User: The target is acylphosphatase from Staphylococcaceae.

Target sequence: MNGKHIKVFGRVQGVGFRFFTTQLAKKHKIVGTVENVRDYVEIYASGEEKQLSQFVNGVIQGVAPASVVENYTIEDTTLDEKTKHFKTL

Starting nanobody: QVQLVESGGALVQPGGSLRLSCAASGFTVSSWNMRWYRQAPGKEREWVAGITGAGGFTSYEDSVKGRFTISRDDARNTVYLQMNSLKPEDTAVYYCAKPNPGPGGKMSLYWGQGTQVTVSS

Every structure and outcome here is a model's prediction, and none is an experimental measurement.

The first candidate carries the binder swap T58Y, numbered sequentially along the chain. How well does it bind?

Model: Probably better than the start. Position 58 lies in CDR2, and both threonine and the larger, aromatic tyrosine only graze the target's P65. The new contacts appear nearby, where the binder's A54 and F57 now meet L24 and Q23, respectively, on a target helix. Tyrosine may therefore help indirectly, by changing how CDR2 sits. This candidate becomes the working design.

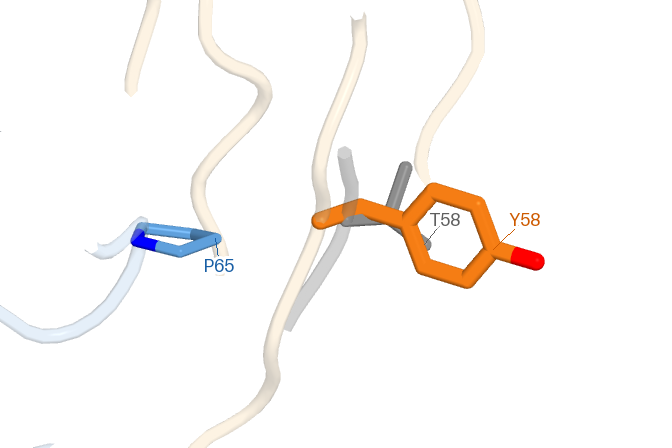
T58Y beside the target's P65, with the old side chain in gray, the new one in orange and the target in blue. Throughout, dashed lines are the polar contacts of just the one model drawn; the description keeps to bonds found in a majority of the models.

User: Compared with the working design, does S59A improve binding?

Model: No, predicted binding is on a par. This CDR2 serine rests against the target's P65, and alanine reaches both P65 and A66, while the binder's F57 loses its contact with the target's Q23. The gain and loss may offset each other, and the serine hydroxyl seems dispensable. The swap is not kept.

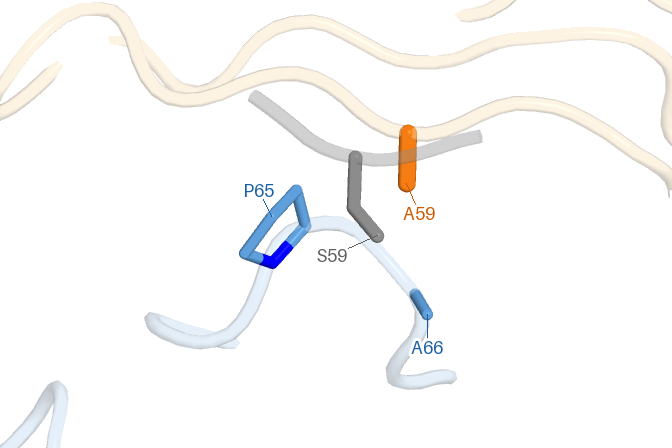
S59A with the target's P65 and A66.

User: How does S59K change affinity for the target?

Model: It probably lowers it. Lysine lies against the target's P65 just as serine does, so the contacts don't explain the drop. Its length or its positive charge may be unwelcome beside this target loop. The working design stays as it is.

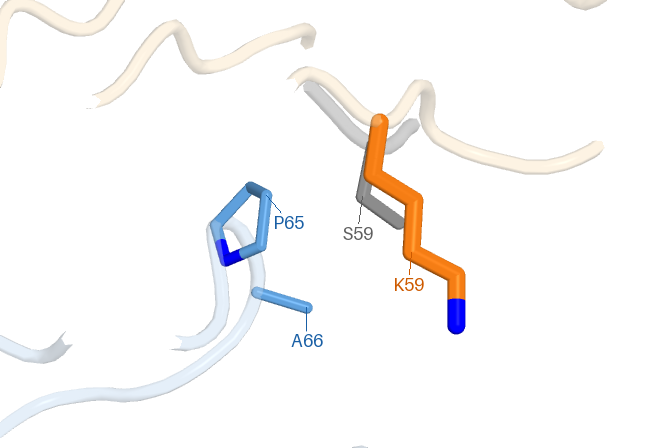
S59K with the target's P65 and A66.

User: After G105F+M107Y, how well does the nanobody bind?

Model: Probably less well than before. Both CDR3 positions keep their backbone hydrogen bonds, 105 to the target's Y72 and 107 to its E70. Phenylalanine adds packing against Y72. Tyrosine also touches Y72, but exchanges methionine's packing against the target's V69 and E70 for a contact with I60. Two rigid rings may fit poorly along this target strand, though neither swap can be blamed alone. Both are dropped.

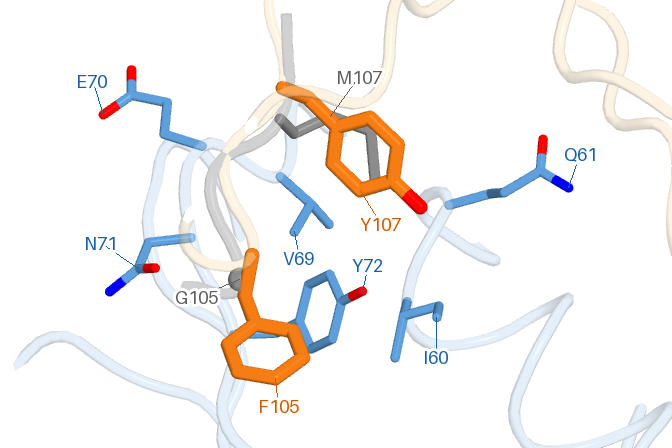
G105F+M107Y with the target's I60, Q61, V69, E70, N71 and Y72.

User: Does S59D+G104N bind better than the working design?

Model: Yes, binding is predicted to improve. In CDR2, aspartate keeps serine's contact with the target's P65 and adds a negative charge. In CDR3, glycine 104 only brushes the target's Y72, and asparagine finds no lasting partner. These contacts don't reveal which swap helps, and both are carried forward.

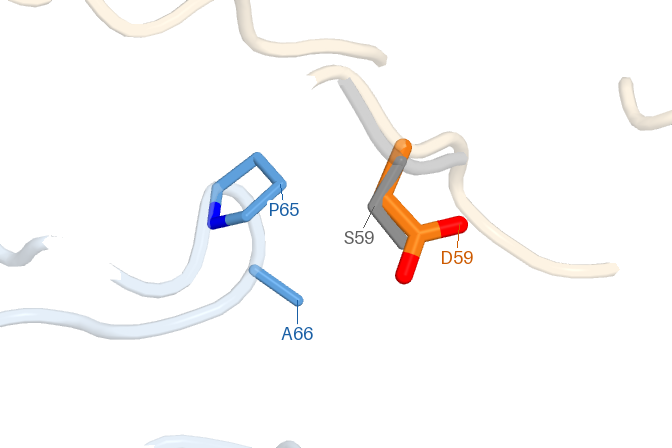
The S59D swap with the target's P65 and A66.

User: What does P101V do to affinity?

Model: It probably raises it. In the working design this CDR3 proline hardly reaches the target's Y72, whereas valine sets its branched, nonpolar side chain against it. Elsewhere, the binder's framework residue W47 gains a hydrogen bond to the backbone of the target's P65, and the binder's F57 reaches the target's L24. Closer packing, perhaps helped by releasing proline's backbone constraint, is a plausible reason. V101 joins the working design.

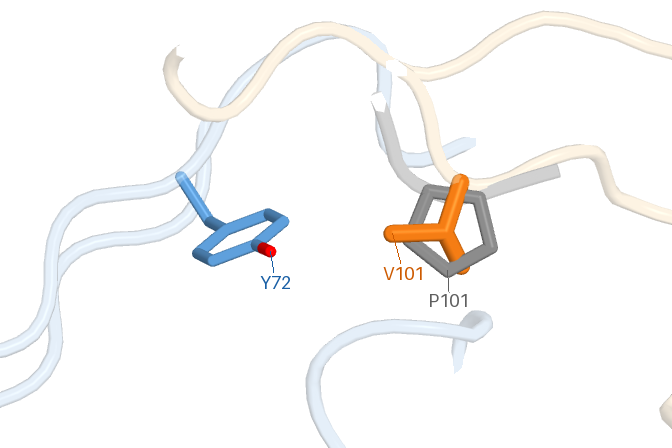
P101V with the target's Y72.

User: How well does the binder do after D59S?

Model: It probably binds far less well. Both residues sit against the target's P65, so the contacts offer no explanation. This swap does isolate position 59, and shows that aspartate matters in this design. With alanine resembling serine and lysine doing worse, a preference for negative charge is a reasonable inference, although no charged partner is evident. D59 stays.

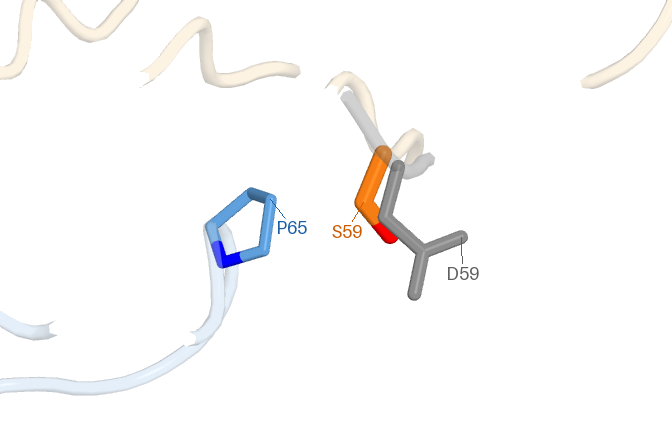
D59S with the target's P65.

User: Is Y58I an improvement on the working design?

Model: No, binding is expected to be about the same. Isoleucine, like tyrosine, makes only glancing contact with the target's P65. Position 58 apparently needs neither an aromatic ring nor a hydroxyl, and a bulky aliphatic group serves about as well. The working design keeps Y58.

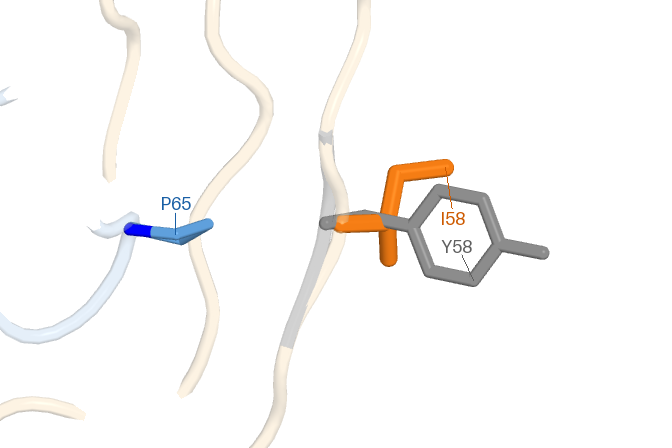
Y58I with the target's P65.

User: How does G55R affect affinity?

Model: It probably lowers it sharply. This CDR2 glycine sits at the fringe of the target's L24 and K27. Arginine presses against K27, and the binder's K106 gains a hydrogen bond to the target's N71. However, the binder's A54 and F57 both lose the target's L24, and F57 also loses V63. A long, positive side chain beside a lysine may push CDR2 off its hydrophobic footing, or the turn may need glycine's flexibility. G55 stays.

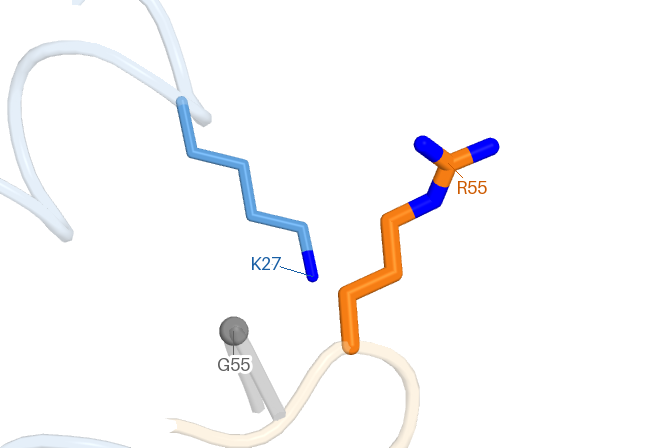
G55R with the target's K27, the old binder laid onto the new pose.

User: With P99A, how well does the nanobody bind?

Model: Probably better than before. Position 99 is near the start of CDR3, and both proline and alanine scarcely touch the target's Q61, so direct contacts don't account for the gain. Removing proline's ring might let the loop settle more comfortably. A99 enters the working design.

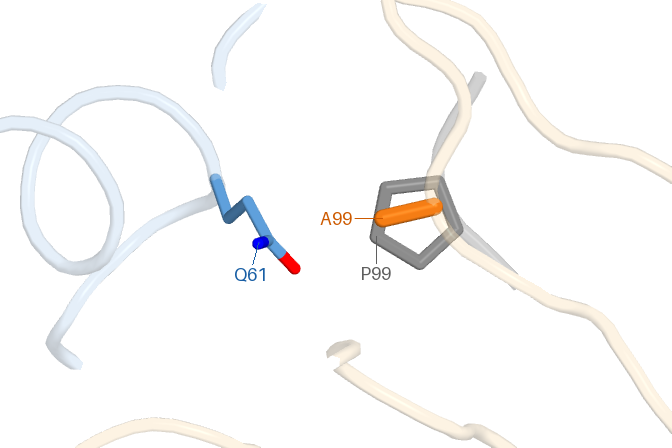
P99A with the target's Q61.

User: Against that design, does Y58T improve binding?

Model: No, predicted binding declines. Either residue just skims the target's P65. Threonine now trails tyrosine in two backgrounds, while isoleucine roughly matches tyrosine. That suggests a larger, more hydrophobic side chain supports CDR2 without gripping the target itself. Y58 is retained.

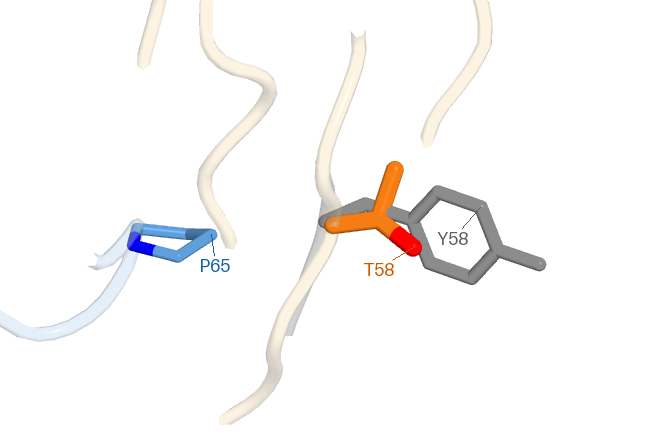
Y58T with the target's P65.

User: How does affinity respond to F57I?

Model: It probably falls a long way. This CDR2 phenylalanine spans F20, Q23 and L24 on the target helix and V63 and P65 on the neighbouring loop. Isoleucine holds on to only F20 and P65. It is hydrophobic too, so the likely missing ingredient is the reach of a broad, flat ring that can cover helix and loop together. F57 stays.

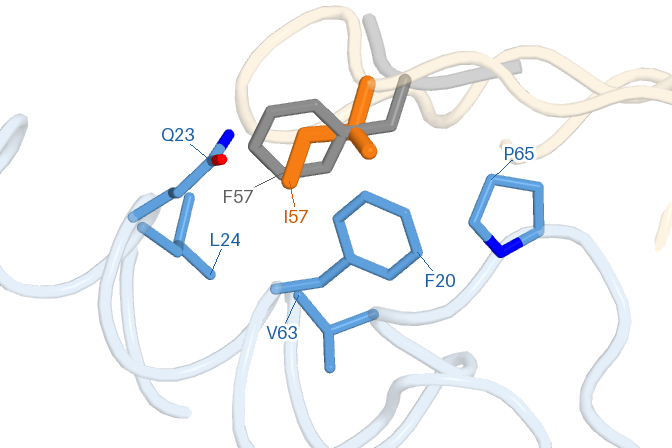
F57I with the target's F20, Q23, L24, V63 and P65.

User: After M107R, how well does the candidate bind?

Model: Probably less well than the working design. This CDR3 methionine nestles among the target's Q61, V69, E70 and Y72, and its backbone forms a hydrogen bond with that of E70. Arginine gives up all of this and touches only the target's V68, forming no salt bridge with E70. The site seems to suit a flexible, uncharged side chain, and M107 is kept.

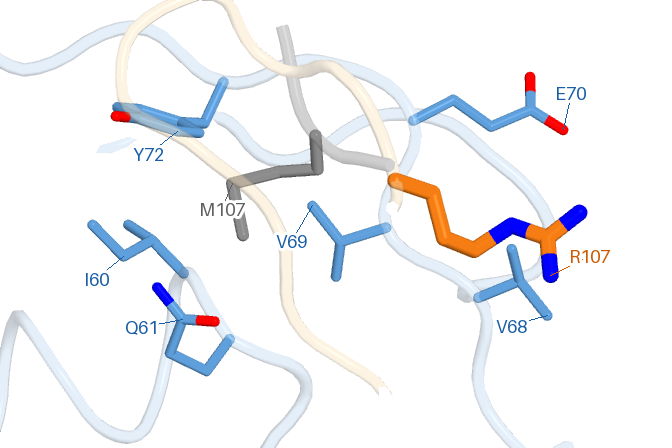
M107R with the target's I60, Q61, V68, V69, E70 and Y72.

User: Does R35M improve on the working design?

Model: No, computed binding is far weaker, and the nanobody adopts a different pose. This CDR1 arginine makes a hydrogen bond to the backbone of the target's S67. Methionine's side chain cannot donate such a bond, and it ends up against the target's F20. The arginine plausibly anchors the binder's orientation on the target loop, and it remains in place.

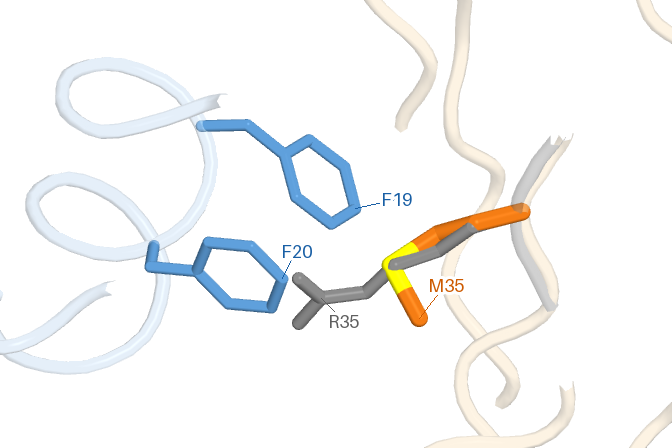
R35M with the target's F19 and F20, the old binder laid onto the new pose.

User: What effect does G105A have on affinity?

Model: It probably leaves it unchanged. Alanine preserves the backbone hydrogen bond between this CDR3 position and the target's Y72, and adds some packing against that residue. There seems to be room for a methyl group but no clear reward for it. The working design keeps G105.

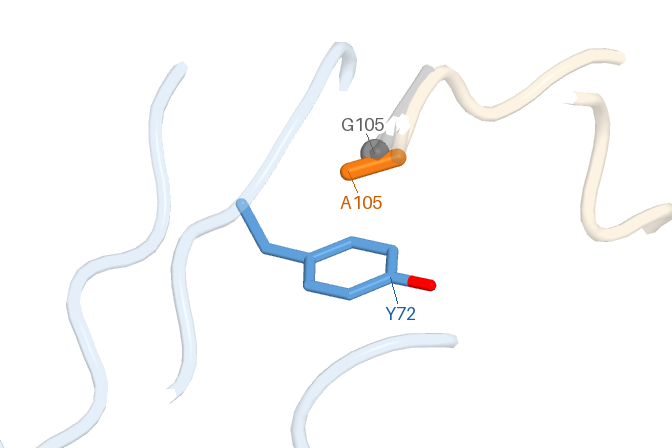
G105A with the target's Y72.

User: How well does the nanobody bind after N104G?

Model: Probably better than before. Asparagine has no stable contact with the target, and glycine only brushes the target's E70 and N71, so any benefit may come from a more flexible CDR3 turn. Together with D59S, this suggests that aspartate is behind the gain from S59D+G104N. The working design takes G104 back.

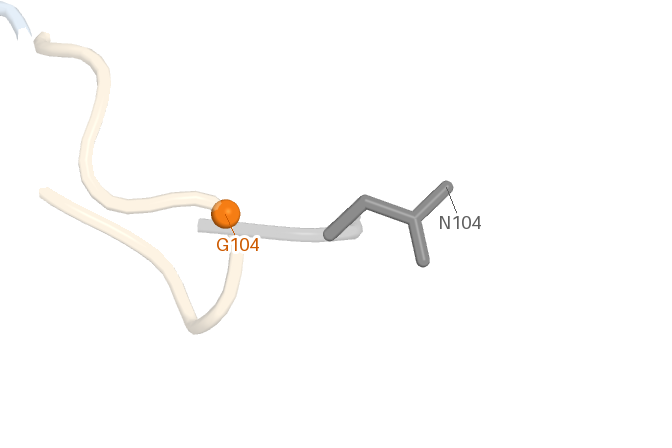
N104G with the old binder laid onto the new pose and no target residue close enough to draw.

User: Which candidate is best overall?

Model: The one just described, which differs from the start by T58Y+S59D+P99A+P101V. It is predicted to bind far better than the start, and its interface is modelled with confidence.

Final sequence: QVQLVESGGALVQPGGSLRLSCAASGFTVSSWNMRWYRQAPGKEREWVAGITGAGGFYDYEDSVKGRFTISRDDARNTVYLQMNSLKPEDTAVYYCAKANVGPGGKMSLYWGQGTQVTVSS

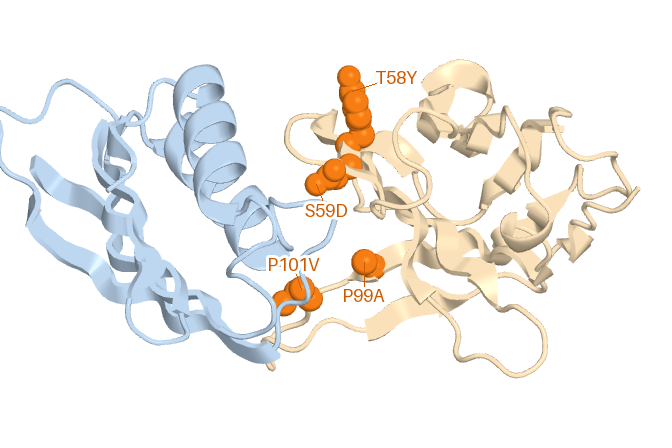
The whole final complex, with the target in pale blue, the binder in pale orange and the side chains that differ from the start as orange spheres.

User: What does this target want from a binder?

Model: The predictions favor hydrogen bonds to the backbone of the target's Q61 to S67 stretch, flanked by nonpolar packing. In the final design, the binder's N33 bonds to the target's Q61 and G62, and its R35 to the target's P65 and S67. The binder's W47, T52 and D59 gather around that same proline, with aspartate the best residue tried at 59.

Toward the target helix, they favor an aromatic ring at binder position 57, bridging the target's F20, Q23 and L24 to its V63 and P65. Nearby in the binder, the small A54 meets the target's L24, glycine suits 55, and a bulky residue such as tyrosine or isoleucine suits 58.

In CDR3, they favor alanine over proline at 99, valine at 101 against the target's Q61, V69 and Y72, glycine at 104, a small residue at 105 and methionine at 107. This loop pairs backbone to backbone with the target. In the final model the pairing is shifted by one residue, with the binder's G105 bonded to the target's N71, and its M107 bonded to the target's V69 while resting against V68.

The predictions argue against positive side chains at binder positions 55, 59 and 107, against aromatic rings at 105 and 107 together, and against giving up R35, F57 or D59.